Side-chain replacements in a minibinder against a PhzF family protein

The surface covered by the binder combines β-strands, short stretches of helix and the loops that join them, with hydrophobic and charged side chains lying close together. It belongs to a PhzF family phenazine biosynthesis protein from Prauserella shujinwangii.

Target sequence: MTGQKTGVRLHTVDAFAAEPFRGNPAGVVLLDSPADPAWMQAVANELGHADTAFVVVSEEPKPLRWFTPVTEVSLCGHATLAATHVLGGRQVFATRSGELRRLGRTELAGEQASPRGGVVRMALRGDRVTISGQAVTVTAGQLLG

Starting binder, 93 residues: DTTIESPFPYVVLRDADGRRLVALPEILEETRDDDGNIVDAKIQVQVFRENDDGSFSQIETVPARLRATPDELKERISEVAGRVLEEILERQQ

Folding the sequences together gives this model.
């Protein structure tokens, strides 16, 4: 058992939802330093979520990787929203697909949350889109070895 | 609210009522060969329709598969997303 993998911060988040148990579930694991990919795959498998985001918080831009229960994937939008929700503030991630950013400022105002949690706001700018939606942390704790 | 920037180009068309339909792809699974090419990727295309107040509601999630080199990936995903929107428009007419 390594000290880095014991006591590792873990959250589960429902992305694109105003209430728990709706939307797209994701795991978010916050790491103090890079972790072994085999370990990350084993954690994602144990959690059983569709995707788990692993973020190394000691680096900037923060390394971000995504694993399903069975494999690493190149990009997962809802798990990125989940990670951004957990970290708060403005974030810049380093990924295999390039840098991803969370805008630090609220671009939209006055939107009422949908009771069903499926409503989003979009800023469509050229070939890019920013997506604003709610997320809710369902569990928060630590992985114990 | 939490805000992110989509890493893939979005695709947008207007339906018969003039409302925007927006397609946002997401990769669910991928298998790569030794050269880094995606030999099989499961994606889903989330389709949103513009509401009267300018917000968007998700109306459909459409599964798809693709193959691409790393350099082709964004273009291939956009092509698949565009075909999904065209099929939805055809069914709604």
């Amino acid at each position: 058992m390594t000290g880095q993998k014991t006591g590792v911060r873990l959250h589960t988040v429902d992305a694109f939802a105003a209430e728990p148990f709706r939307g797209n579930p994701a795991g978010v694991v916050l790491l103090d330093s890079p972790a072994d990919p085999a370990w990350m795959q084993a954690v994602a498998n144990e959690l059983g979520h569709a995707d788990t985001a692993f973020v190394v918080v000691s680096e900037e831009p923060k390394p971000l990787r995504w694993f399903t229960p069975v494999t690493e994937v190149s990009l997962c939008g809802h798990a990125t929203l989940a990670a951004t929700h957990v970290l708060g503030g403005r974030q810049v991630f380093a990924t295999r697909s390039g840098e991803l950013r969370r805008l630090g400022r609220t671009e939209l105002a006055g939107e009422q949350a949908s009771p069903r949690g499926g409503v989003v706001r979009m800023a469509l700018r050229g070939d890019r889109v920013t997506i604003s939606g709610q997320a809710v942390t369902v569990t928060a704790g630590q992985l114990l070895g | 609210d939490t805000t992110i920037e989509s890493p893939f180009p979005y695709v947008v068309l207007r339906d018969a009522d003039g409302r925007r339909l927006v397609a946002l792809p997401e990769i669910l699974e991928e298998t790569r060969d030794d050269d880094g090419n995606i030999v099989d990727a499961k994606i889903q295309v989330q389709v949103f329709r513009e509401n009267d107040d300018g917000s968007f509601s998700q109306i459909e999630t459409v599964p798809a598969r693709l193959r691409a080199t790393p350099d082709e990936l964004k273009e291939r995903i956009s092509e698949v997303a565009g075909r999904v929107l065209e099929e939805i428009l055809e069914r709604q007419q």

All structures and outcomes here are computed by structure prediction, and none is measured. Each variant is built on, and compared with, the reference, meaning the best design so far. Replacements are always in the binder, which at the outset has no reliably modelled position on the target.

The predicted effect of S6→V on binding is no change. Valine makes this site in the binder's first strand hydrophobic, but the binder still finds no definite placement, so no contacts can be assigned.

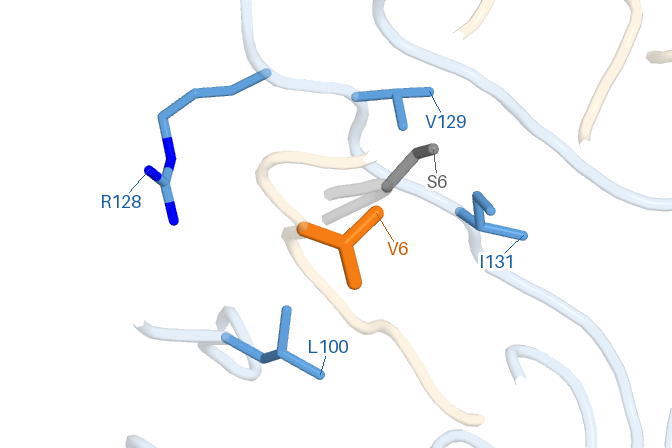
S6→V near target L100, R128, V129 and I131, with the old side chain gray, the new one orange and target residues blue. Only one of the repeated predictions is pictured each time, with dashes for its possible hydrogen bonds; a bond that most other predictions lack is treated as absent in the text.

For this binder, D1→G/S6→M is predicted to be neutral. Removing the N-terminal acid and lengthening side chain 6 leaves the placement equally uncertain.

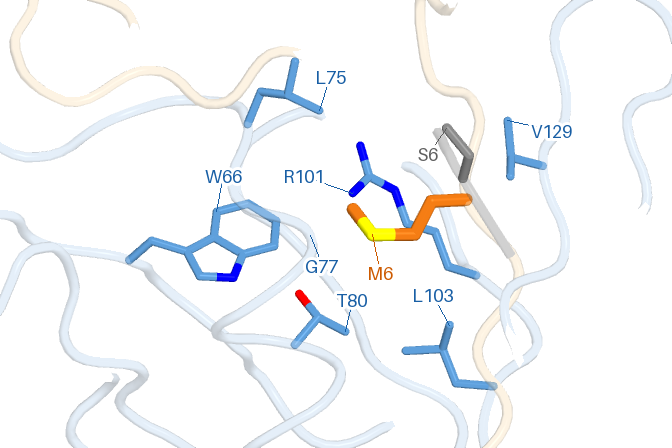
S6→M with target L75, G77, T80 and V129.

The T3→I variant's predicted engagement with the target weakens. Isoleucine keeps threonine's branching and gives up its hydroxyl, but without a dependable complex the contacts cannot explain the loss.

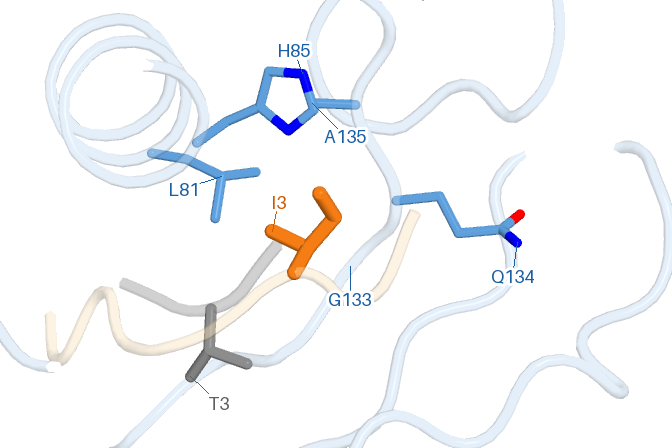
T3→I with target L81, H85 and G133, the old binder laid onto the new pose.

D1→M appears neutral for predicted binding. A hydrophobic residue at the start of the first strand settles the binder no better than aspartate does.

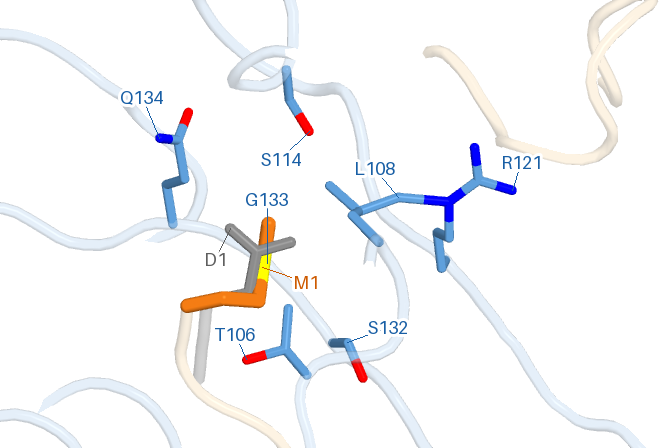
D1→M with target S114, S132, G133 and Q134.

The computed result for T2→A/E5→D/Y10→W/E26→L is a loss. The replacements alter the first strand, the following loop and the third strand. The placement remains unresolved, and none can be singled out.

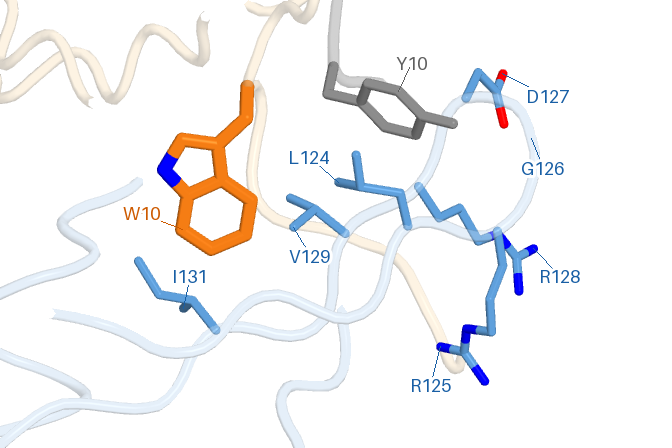
Y10→W with target L124, G126, D127 and V129.

In the model, E5→D/S6→M/E26→D/K74→R helps binding, and a well-defined complex appears. The binder's first strand pairs with target strands through backbone hydrogen bonds, D5 to A109 and M6 to V129. D5 also forms a salt bridge with target R128 and hydrogen bonds to T130, while M6 lies against target G77 and L108. In the third strand, D26 hydrogen bonds to target H78 and the G77 backbone. R74, in the binder's helix, only grazes target D127.

The shorter acids may suit a close approach, and flexible methionine a nonpolar surface. However, E5→D and S6→M have each appeared without a gain, so credit belongs to the combination, which becomes the reference.

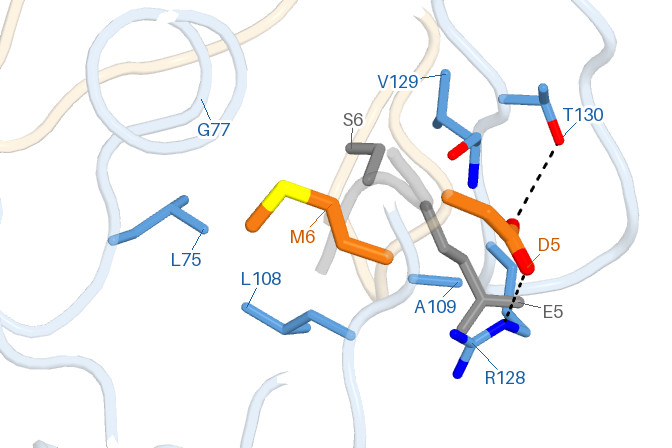
E5→D and S6→M with target G77, L108, A109, R128, V129 and T130.

With V12→M, predicted engagement remains steady. Either side chain rests on target L124 from the second strand, so extra length seems to add little. Contacts along the first strand rearrange without net benefit, and V12 stays.

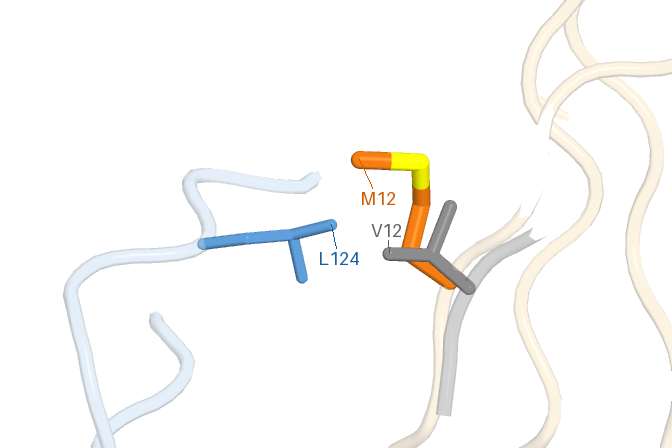
V12→M with target L124.

F8→Y/R74→A seems to improve predicted binding, and both replacements are kept. In the loop after the first strand, tyrosine preserves phenylalanine's packing against target L75, G77 and V129 and its backbone bond to D127, while adding a hydrogen bond to the G77 backbone. Alanine gives up arginine's marginal contact with target D127. The added hydroxyl is a plausible cause, although neither replacement is tested alone.

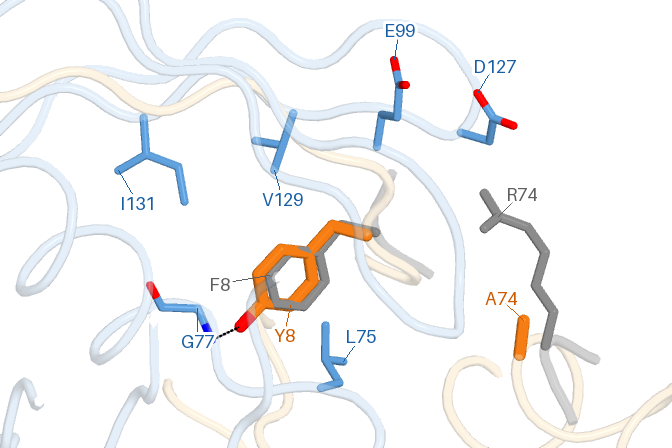
F8→Y and R74→A with target L75, G77, D127 and V129.

The prediction for D1→L/M6→Q/L24→F/E30→F is a large loss, and the defined complex disappears. In the reference, D1 touches target P115 and G133, M6 packs against target G77, T80 and L100, L24 meets target M122 and I131, and E30 hydrogen bonds to target T71 and S74. Polar glutamine may suit its nonpolar site poorly, and the phenylalanines may crowd position 24 or forfeit bonds at position 30, but these effects cannot be separated.

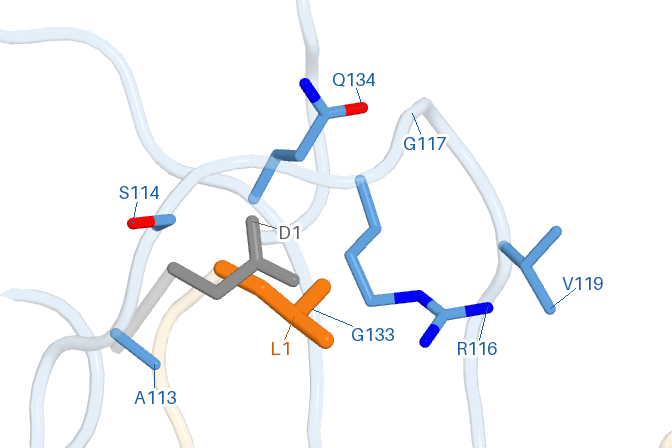
D1→L with target A113, S114, R116 and G133.

For this binder, F56→L is neutral in the model. This fifth-strand residue keeps its backbone bond to target V120 and its packing on M122, suggesting that an aromatic ring is dispensable. F56 is retained.

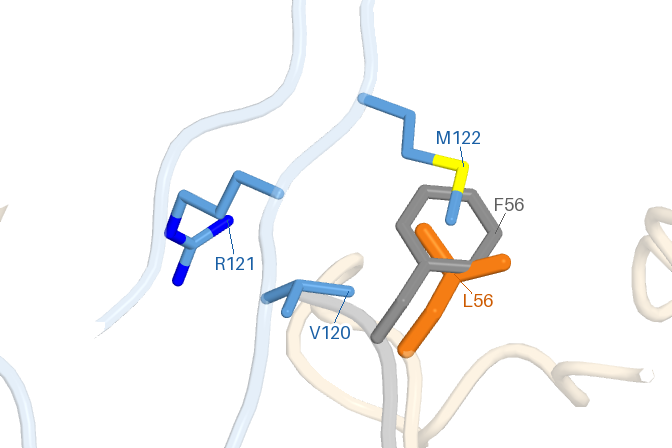
F56→L with target V120, R121 and M122.

The Y10→R/L28→I/E30→R/Q58→M variant's predicted engagement falls sharply. R10 still touches target L124 but loses tyrosine's contacts with G126, and I28 loses the backbone bond to target T68. R30 trades glutamate's contacts with the target loop at T71, V73 and S74 for a salt bridge to E99. Position 58 just brushes target N24 in either form. The new charge pair apparently cannot offset the loosened grip on the target's loops.

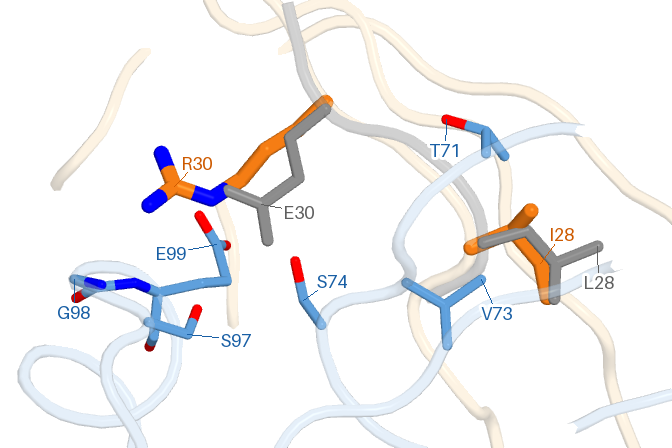
E30→R and L28→I with target T71, V73, S74 and E99, the old binder laid onto the new pose.

S78→K appears to strengthen predicted binding and is carried forward. Serine at this helix position has no lasting contact, whereas lysine reaches target D127 and forms a salt bridge. Its length and positive charge probably account for the gain.

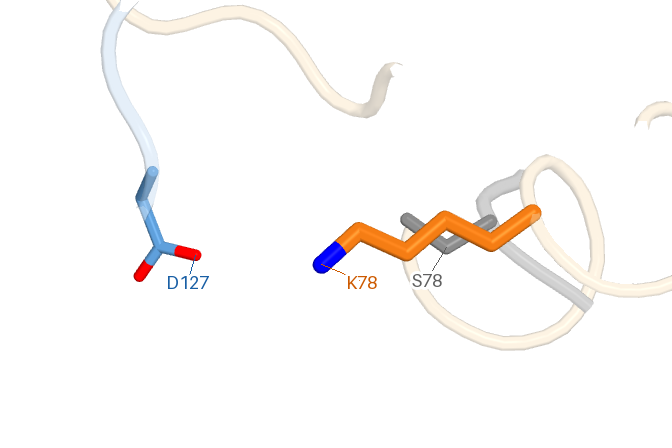
S78→K with target D127.

The computed outcome of V22→R/S55→D is a large loss. R22 still packs on target M122 and L124 and adds a hydrogen bond to the M122 backbone, while D55 adds a salt bridge to target R121, which serine only rests against. Elsewhere, binder V12 loses target L124 and binder K78 loses target D127. Placing a bulky charge on a hydrophobic patch may cost more than the new bonds return, though D55 could also contribute.

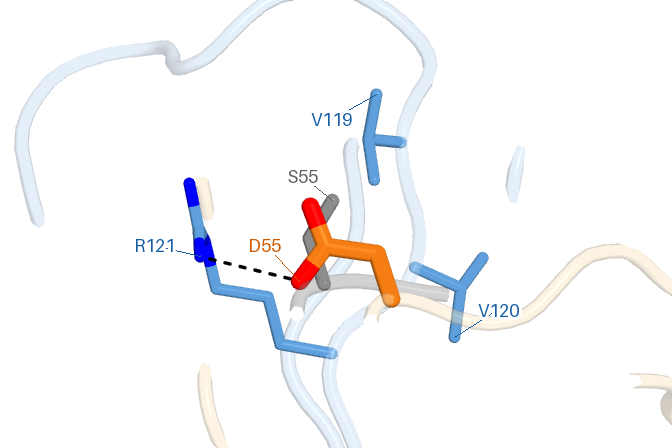
S55→D with target V119, V120 and R121.

In the model, S57→A neither helps nor hinders binding. The fifth-strand serine only skims target G118 and V119, so losing that contact apparently matters little. Serine stays.

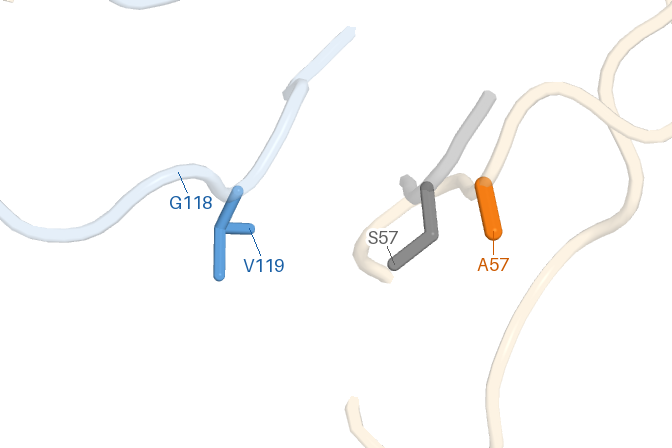
S57→A with target G118 and V119.

With D40→S, predicted engagement increases, and the variant becomes the reference. Neither residue at this fourth-strand position makes steady contact with the target, and the salt bridge from binder K78 to target D127 disappears. The contacts do not explain the gain.

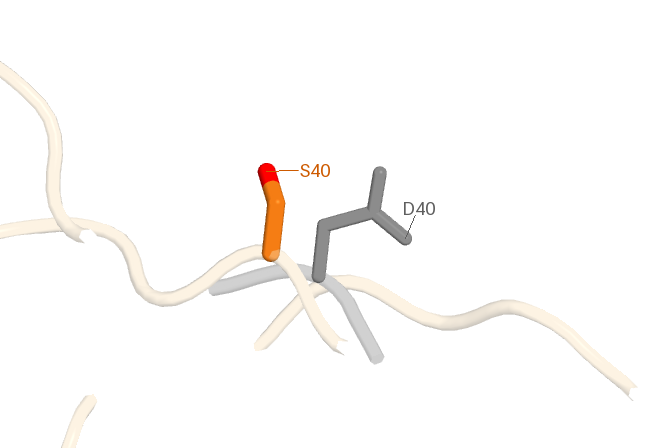
D40→S, with no target residue close enough to be drawn.

S57→A, made on this new reference, again seems neutral for predicted binding and is set aside. Here neither serine nor alanine keeps contact with the target.

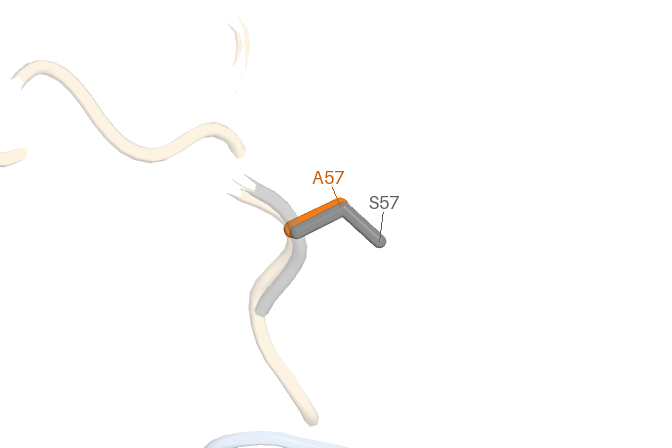
S57→A, with no target residue near enough to show.

The prediction for I38→L/F56→Y is no change, and neither is adopted. L38, in a binder loop, gains contact with target E99, while Y56 reproduces phenylalanine's contacts with target V120 and M122. Binder E30 also comes near the like charge of target E99, which may cancel any benefit.

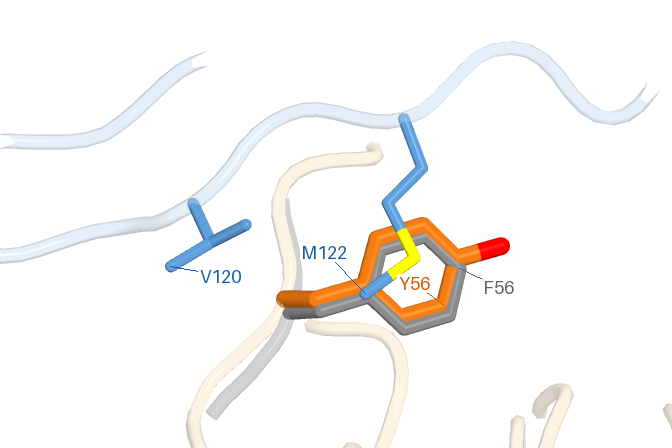
F56→Y with target V120 and M122.

For this binder, E30→R/F56→Y is predicted to hinder binding severely. Y56 again keeps its contacts, but R30 abandons target T71, V73 and S74 to pair with E99. Because F56→Y is tolerated alongside I38→L, arginine is the likely cause. All three variants that replace E30 fare far worse, suggesting that its hold on this loop matters more than a salt bridge elsewhere.

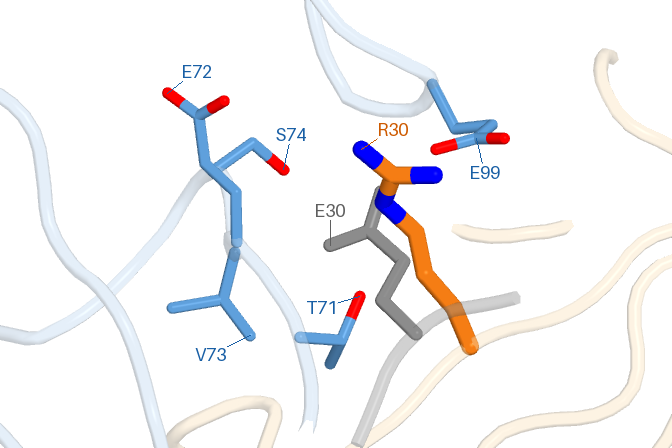
E30→R with target T71, V73, S74 and E99.

The best design overall carries E5→D/S6→M/F8→Y/E26→D/D40→S/K74→A/S78→K. Its modelled interface is well defined, and its predicted binding is far better than that of the starting binder.

Final sequence: DTTIDMPYPYVVLRDADGRRLVALPDILEETRDDDGNIVSAKIQVQVFRENDDGSFSQIETVPARLRATPDELAERIKEVAGRVLEEILERQQ

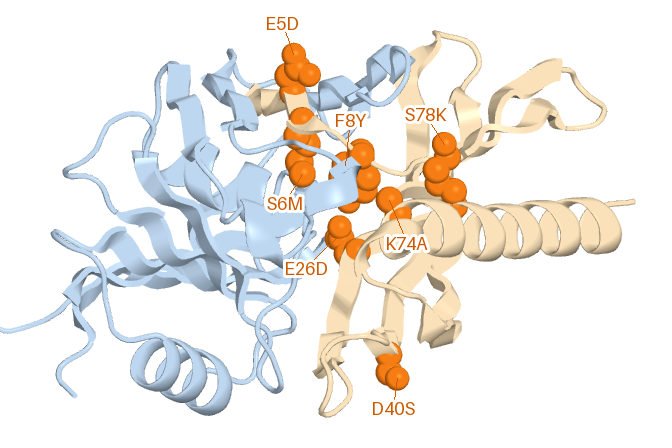
The final complex, with the target pale blue, the binder pale orange and side chains that differ from the start as orange spheres.

Against this target, the predictions favor a first strand that pairs its backbone with target A109, E111, V129 and I131. Along it, binder I4 and M6 supply hydrophobic side chains to the surface around target G77 and T80, and D5 supplies a short acid for target R125 and R128. Tyrosines at binder positions 8 and 10 combine packing with hydrogen bonds to the target backbone. Aliphatic residues at 12, 22 and 24 cover target M122, L124 and I131, while position 56 accepts leucine or an aromatic ring. The third strand is best served by aspartate at 26, beside target H78, and glutamate at 30, beside target S74. Lysine at 78 and serine at 40 are also favored, though neither makes steady contact in the final model.

The predictions argue most clearly against replacing E30, especially with arginine. Less certainly, since the evidence comes from combined replacements, they disfavor glutamine at 6, arginine at 10 or 22 and phenylalanine at 24. A new salt bridge appears to be a poor exchange when it disturbs existing packing or hydrogen bonds.